Side-chain replacements in a nanobody against ubiquitin-like small modifier protein 1

The target was ubiquitin-like small modifier protein 1: MGFRNHLHVCQHCGVVHATSSSTGPRVCAVCKGFDFSEYSPEKYATWKLFGEFKRAVGKKEVRVRLADGATVGDALDGLLDRYSALAQLVGDPVERRSDVHLLLNHVDVGFADGLDSKLKADDELALFTPVA

The starting nanobody, numbered sequentially rather than by an antibody scheme, was: QVQLQESGGGLVQAGGSLRLSCAASGTTSNIWLMGWYRQAPGKEREFVAAISRGGTTNYADSVKGRFTISRDNAKNTVYLQMNSLKPEDTAVYYCAVYLFFRGRPGAQTYWGQGTQVTVSS

Predicted structure:
């Protein structure tokens, strides 16, 4: 299937043209204008938060916008920057007698590249302490 | 494995300043959090300050405005600048790092041996 991966928005009428390369159309098929901008949709991953982490953040899910080359560590840095109560909570797992676990698509990051693990759109991250 | 080397503790008069340092060595590529904790005699260890690899800081209410945590990621070293010290700040101060190891689930915490800070009136 030869679907086009590049989207170009006509700056005069808003019609979207799909092309097979980053080279956009010369002329708009609808309004005959010449100005285009390439559209790149934002990519997101989602944090799933449980127990005390859910309570510290106040919700069970947090979406994170992904820059090119984003890693699990980048997403975690962003989460802690937004929710300082979470950062304090995770900072002493010994006092809580539980290690913090971090999953990427249901796999503990310790079995991947840890914080250097790469993220892609629609990845799911989980943060929790596994206790009774 | 990770080894922690703390320095900078000592005796100081109230109102004075100290700067604590803690250098982490060994397998340090996945250090997430670095922080300082303290324990006074007969009390539970309490959180003082932490800093993430991205630079997000958190402080206990009792030290806000007086203590500043900072981190040099290239040296894997965390610092605690302690100003306006009070006798209530007297404690053993522990460095801690929180990191992920390849082949193990969950983040792991490593503790320094502690450095004594004594604030006299």
């Amino acid at each position: 299937m030869g679907f086009r991966n590049h989207l170009h928005v006509c700056q005069h009428c808003g019609v979207v043209h799909a092309t097979s390369s980053s080279t956009g159309p010369r002329v708009c098929a609808v309004c005959k204008g010449f100005d285009f901008s390439e559209y790149s949709p934002e990519k997101y991953a989602t944090w799933k938060l449980f127990g005390e982490f859910k309570r510290a953040v106040g919700k069970k899910e947090v979406r994170v916008r992904l820059a090119d080359g984003a890693t699990v560590g980048d997403a975690l840095d962003g989460l802690l920057d937004r929710y300082s109560a979470l950062a304090q909570l995770v900072g002493d797992p010994v006092e809580r007698r539980s290690d913090v676990h971090l999953l990427l698509n249901h796999v503990d990051v310790g079995f991947a590249d840890g914080l250097d693990s790469k993220l892609k759109a629609d990845d799911e991250l989980a943060l929790f302490t596994p206790v009774a | 494995q990770v080894q922690l080397q703390e320095s900078g503790g000592g005796l100081v008069q109230a109102g004075g300043s100290l700067r604590l340092s803690c250098a982490a060595s060994g397998t340090t590529s996945n250090i997430w959090l670095m922080g300082w904790y303290r324990q006074a005699p007969g009390k539970e260890r309490e959180f003082v300050a932490a800093i993430s690899r991205g630079g997000t800081t958190n402080y206990a209410d009792s030290v806000k405005g007086r203590f500043t945590i900072s981190r040099d990621n290239a040296k894997n070293t965390v610092y605690l600048q302690m100003n306006s010290l009070k006798p209530e700040d007297t404690a053993v101060y522990y460095c801690a790092v929180y990191l992920f190891f390849r082949g193990r689930p969950g983040a792991q915490t490593y503790w320094g041996q502690g450095t004594q800070v004594t604030v006299s009136s």

Nothing was measured in the lab, so every structure and outcome here is a computational prediction.

The Y98->R/R104->G/A107->V variant was a keeper, predicted to bind better than the starting design. All three replacements lay in CDR3. R98 preserved the tyrosine's contact with target P93 and added a hydrogen bond to the backbone of target V90. V107 kept alanine's backbone pairing with target V100 and also packed against it, while position 104 stayed peripheral. The additions may have outweighed losses elsewhere, including binder R102's salt bridge to target D113, but no single replacement could be credited. This candidate became the template, the best design so far and the base for further changes.

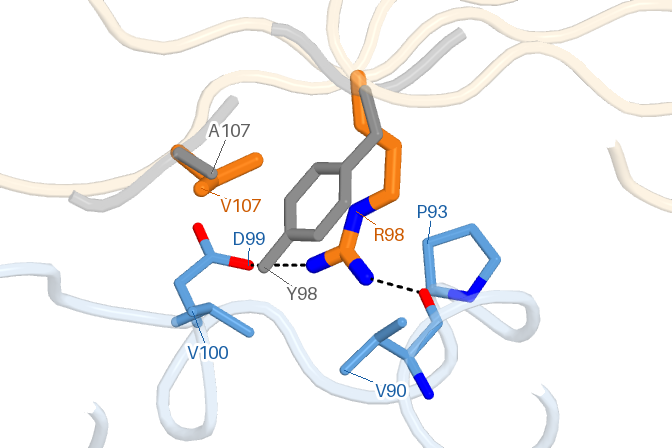
Y98->R and A107->V near target V90, P93, D99 and V100, with old side chains gray, new ones orange and target residues blue. These views use one predicted model apiece and draw its polar contacts as dashes; the description keeps to bonds found in a majority of the models.

Once T109->S was introduced in CDR3, the predicted interaction weakened, and the template stood. Threonine had rested against target P93, whereas serine found no lasting partner. Threonine's extra methyl group probably helped it fit against the proline ring.

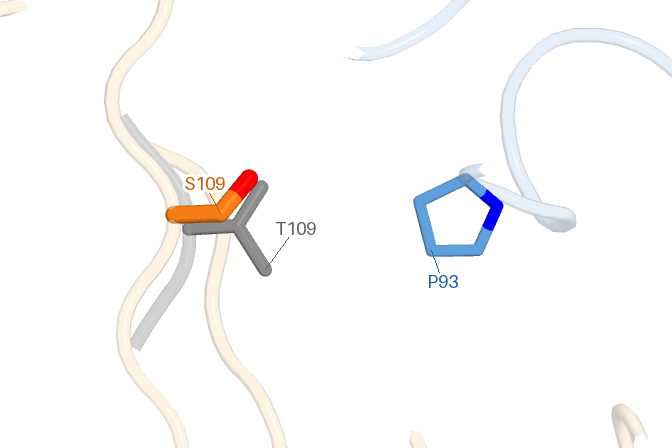
T109->S beside target P93.

All told, the G103->A variant was predicted to bind far more weakly than the template. In CDR3, G103 had made a backbone hydrogen bond with target G110, and with alanine the binder could not be placed reliably. Glycine likely allowed a turn or close approach that even a methyl group disrupted.

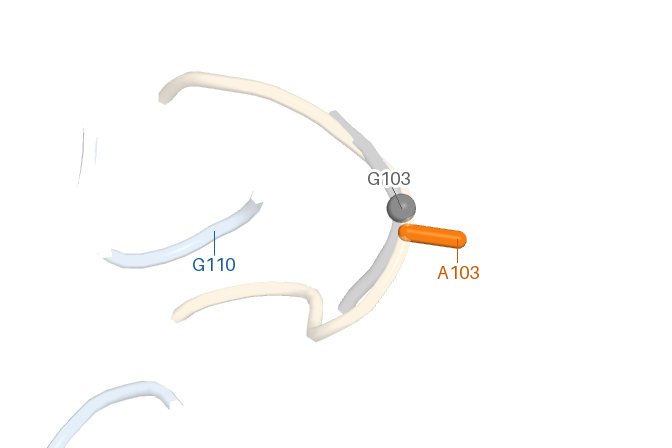
G103->A beside target G110.

The predicted affinity with P105->L trailed the template's by a wide margin. This CDR3 proline had nestled against target D108 and F111, but leucine only grazed target H101, and neighboring binder G106 lost its hydrogen bond to target D108. The rigid ring may have both supplied contact and shaped the loop.

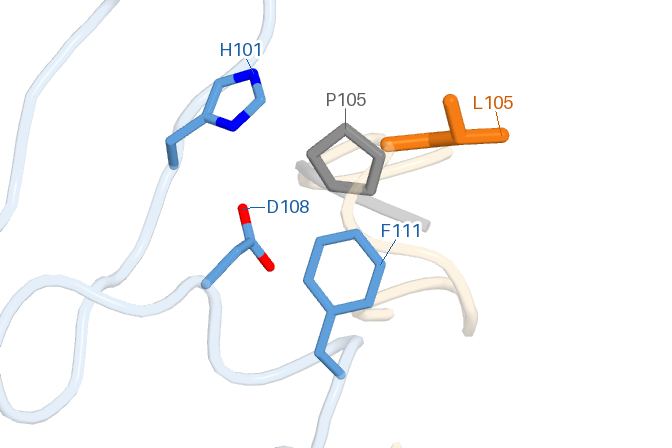
P105->L with target H101, D108 and F111.

Relative to the template, T56->S/R102->V/G104->P/G106->R made the nanobody a much poorer predicted binder. Previously, T56 in CDR2 had touched target L80 and D81, while R102 and G106 in CDR3 had met target D113 and D108, respectively. No dependable binding arrangement emerged afterward. Replacing two loop glycines could have strained CDR3, but the four effects could not be separated.

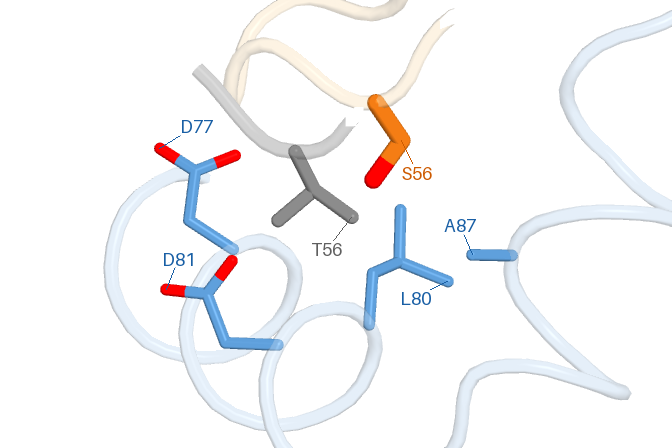
T56->S with target D77, L80, D81 and A87.

The N30->Y/T56->S/G104->S candidate was dropped, with worse predicted binding. In CDR1, N30 had contacted target G114 and hydrogen-bonded to the backbone of target L115, whereas tyrosine lay against target D116. S56 gave up most of threonine's packing on target L80 and D81, and position 104 remained marginal. These losses perhaps outweighed the return of binder R102's salt bridge to target D113.

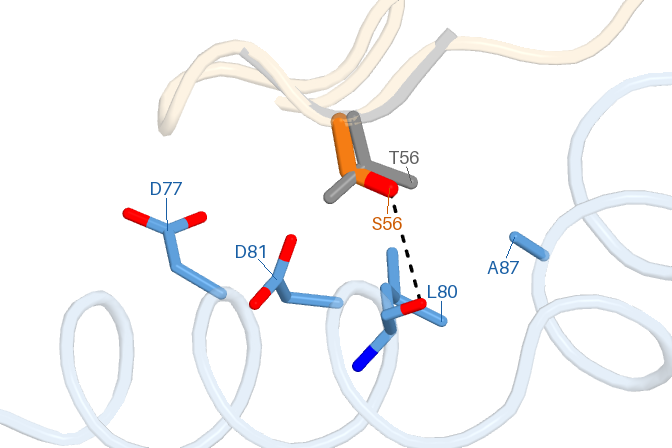
T56->S among target D77, L80, D81 and A87.

Once L33->K/R102->K/V107->Y was introduced, the modelled interaction weakened sharply. The original side chains had packed against target V90, D113 and V100, respectively, and the new complex was too uncertain to interpret. A charged CDR1 lysine facing a nonpolar valine, or a bulky ring at the CDR3 backbone pairing, might have been responsible.

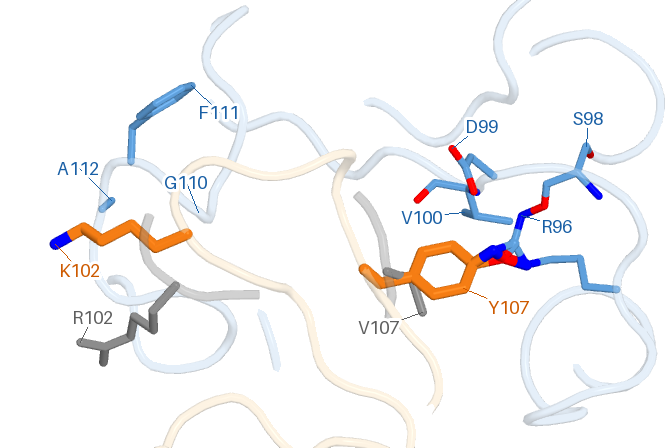
V107->Y and R102->K with target R96, S98, D99, V100, G110, F111 and A112.

Overall, the T56->M variant was expected to bind much more weakly than the template. Threonine had fitted against target L80 and D81, while methionine left the binder without a well-defined position. This single replacement suggested that the site had little room for a long side chain, or needed a hydroxyl near the target's aspartate.

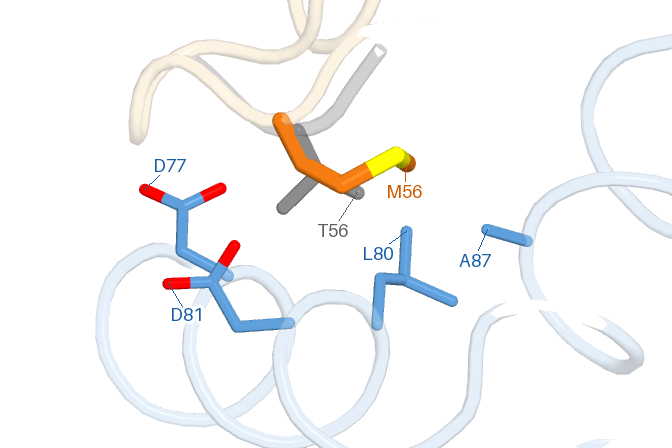
T56->M with target D77, L80, D81 and A87.

The computed affinity of L33->I/A50->V/F100->L fell far below the template's. I33 still met target V90, and V50 in CDR2 gained packing against target A87 and G91. In CDR3, leucine kept phenylalanine's contacts with target V109 and L115 and added target G114, but no longer reached target L76 or L102. Poorer filling of this hydrophobic patch was a plausible cause, though it was not tested alone.

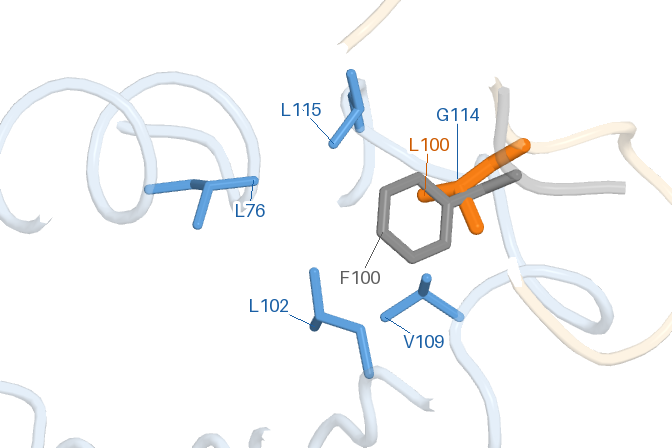
F100->L with target L76, L102, V109, G114 and L115.

Compared with the template, N30->L/F101->Y/T109->G gave a far poorer binder in the prediction. Leucine, lacking asparagine's amide, lost the hydrogen bond to target L115 and held no stable contact. G109 only skimmed target P93, and Y101 stayed as loosely associated with target G110 as phenylalanine had been. The losses at binder positions 30 and 109 echoed earlier candidates and seemed the likelier causes.

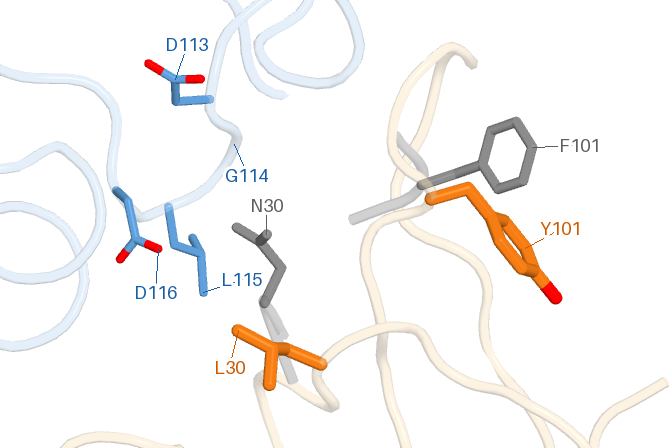
N30->L and F101->Y with target D113, G114, L115 and D116.

The F101->R variant was predicted to bind better and was kept as the new template. Like phenylalanine, this CDR3 arginine only brushed target G110, but it also came near target D99. Elsewhere, binder R53 and T56 gained hydrogen bonds to the backbones of target G73 and D81, respectively. A positive charge may have suited the acidic surroundings, although arginine's faint contacts did not themselves explain the gain.

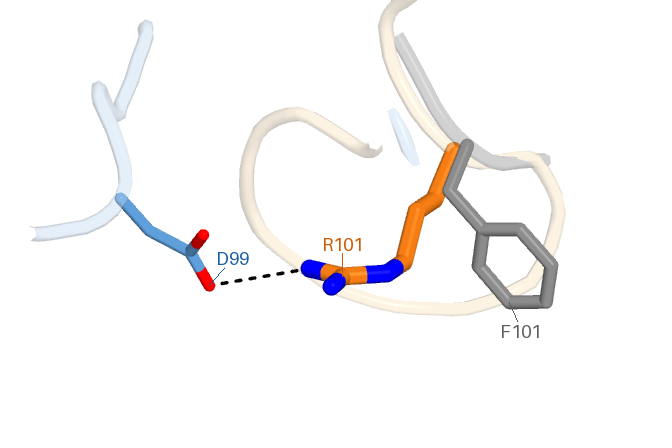
F101->R beside target D99.

With T56->S/V107->S/T109->S introduced, the predicted interaction weakened. S56 loosened against target L80 and D81 and lost the bond to the latter's backbone. S107 traded packing for extra hydrogen bonds with target D99 and V100, and S109 bonded to the backbone of target P93. Meanwhile, binder L33 left target V90, and binder Y37 and N58 lost hydrogen bonds to the target backbone. The new polar contacts apparently did not repay those losses.

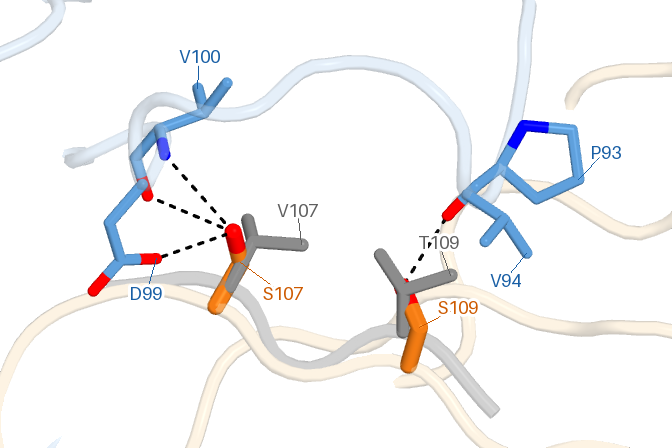
V107->S and T109->S with target P93, V94, D99 and V100.

On balance, the N58->Y variant bound more weakly than the template in the prediction. This CDR2 asparagine had hydrogen-bonded to the backbone of target A87 and touched target Q88, whereas tyrosine merely leaned on the former. Binder N30 and L33 also lost contacts, suggesting that the larger ring disturbed the wider fit.

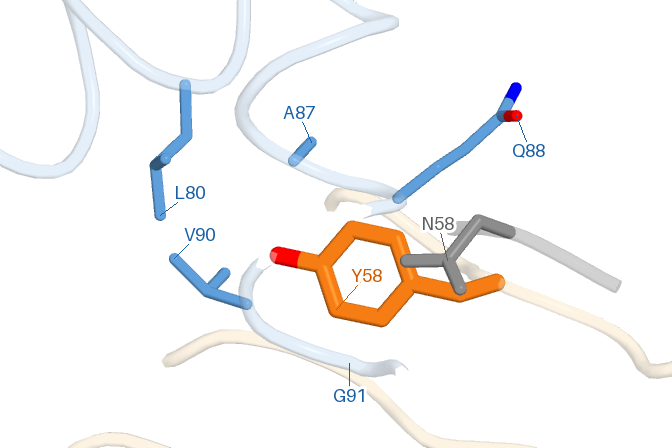
N58->Y with target L80, A87, Q88, V90 and G91.

The affinity predicted for S52->N/G54->L/R98->E/G103->T lagged far behind the template's. In CDR2, position 52 stayed marginal, and L54 exchanged glycine's hydrogen bond to target D77 for packing along that helix. E98 formed a salt bridge with target R97 and bonded to the backbone of target V94 instead of V90. T103 lost the pairing with target G110, and the whole binder shifted. The earlier alanine result made the loss of G103 a suspect, without clearing the other replacements.

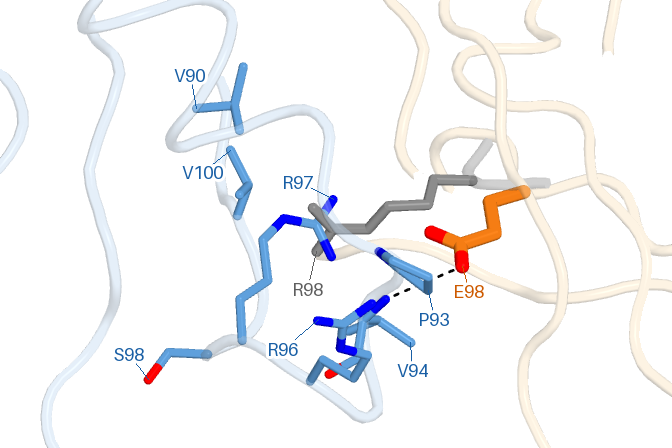
R98->E with target V90, P93, V94, R96, R97, S98 and V100.

Relative to the template, M34->Q/T56->S/L99->Q/V107->S made a better predicted binder, which became the new template. Positions 34 in CDR1 and 99 in CDR3 had no persistent target contact before or after. S56 gave up target L80 and hydrogen-bonded to the side chain of target D81 rather than its backbone. S107 kept the pairing with target V100 and replaced valine's packing with hydrogen bonds to target D99 and V100. Both serines had also appeared in a weaker candidate, so their value may have depended on context, or the glutamines may have acted indirectly.

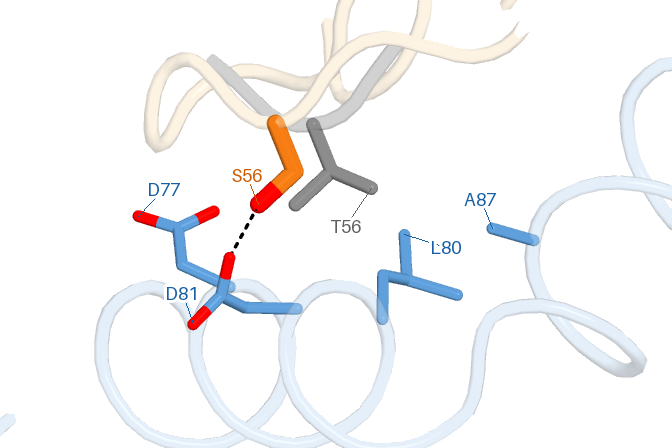
T56->S alongside target D77, L80, D81 and A87.

The S56->T/R98->Y/R101->F/G104->R candidate was dropped, as it was predicted to bind far worse. T56 maintained the contacts with target D81, and position 104 stayed at the fringe. Y98, however, lost arginine's hydrogen bonds to the backbones of target V90 and R97, and F101 lost the salt bridge that R101 made with target D99 in this template. The binder also moved on the target. Removing those two arginines seemed the likeliest explanation.

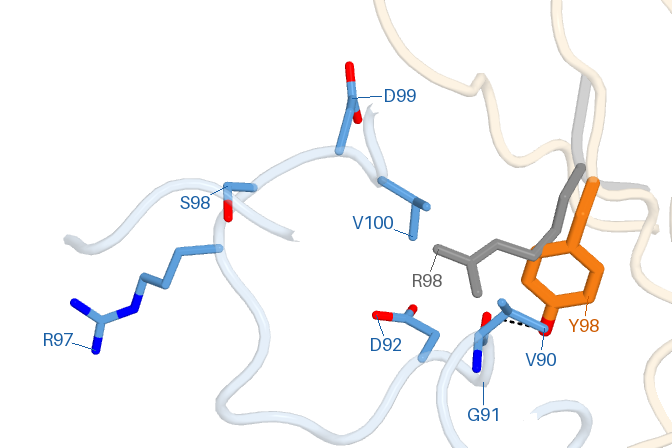
R98->Y with target V90, G91, D92, R97, S98, D99 and V100.

The best design overall, predicted to bind far better than the start, carried M34->Q/T56->S/Y98->R/L99->Q/F101->R/R104->G/A107->S: QVQLQESGGGLVQAGGSLRLSCAASGTTSNIWLQGWYRQAPGKEREFVAAISRGGSTNYADSVKGRFTISRDNAKNTVYLQMNSLKPEDTAVYYCAVRQFRRGGPGSQTYWGQGTQVTVSS

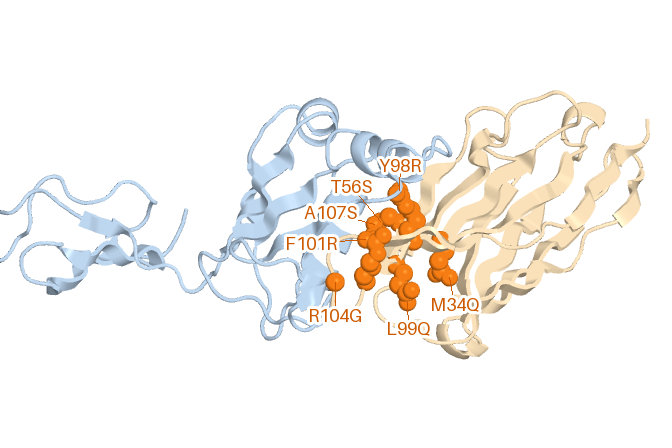
The final complex, with the target pale blue, the binder pale orange and side chains that differ from the start as orange spheres.

The predictions favored a binder that combined hydrophobic packing with well-placed arginines. Binder W32, L33 and F100 covered the nonpolar surface formed by target L76, L80, V90, V100, L102 and L115. Binder R53 paired with target D74 and D77, binder R101 paired with target D99, and binder R98 bonded to the target backbone. Of the retained replacements, only F101->R was isolated, and the roles of W32 and R53 rested on modelled contacts alone.

The predictions also favored keeping the binder's G103 and P105, where CDR3 lay close to the target, along with asparagines at 30 and 58 and threonine at 109. Position 56 suited a small hydroxyl-bearing side chain, and 107 a compact one that preserved backbone pairing with target V100. They disfavored added bulk at binder positions 56, 58 and 103 and, on evidence from combined replacements only, shrinking F100 or removing R98.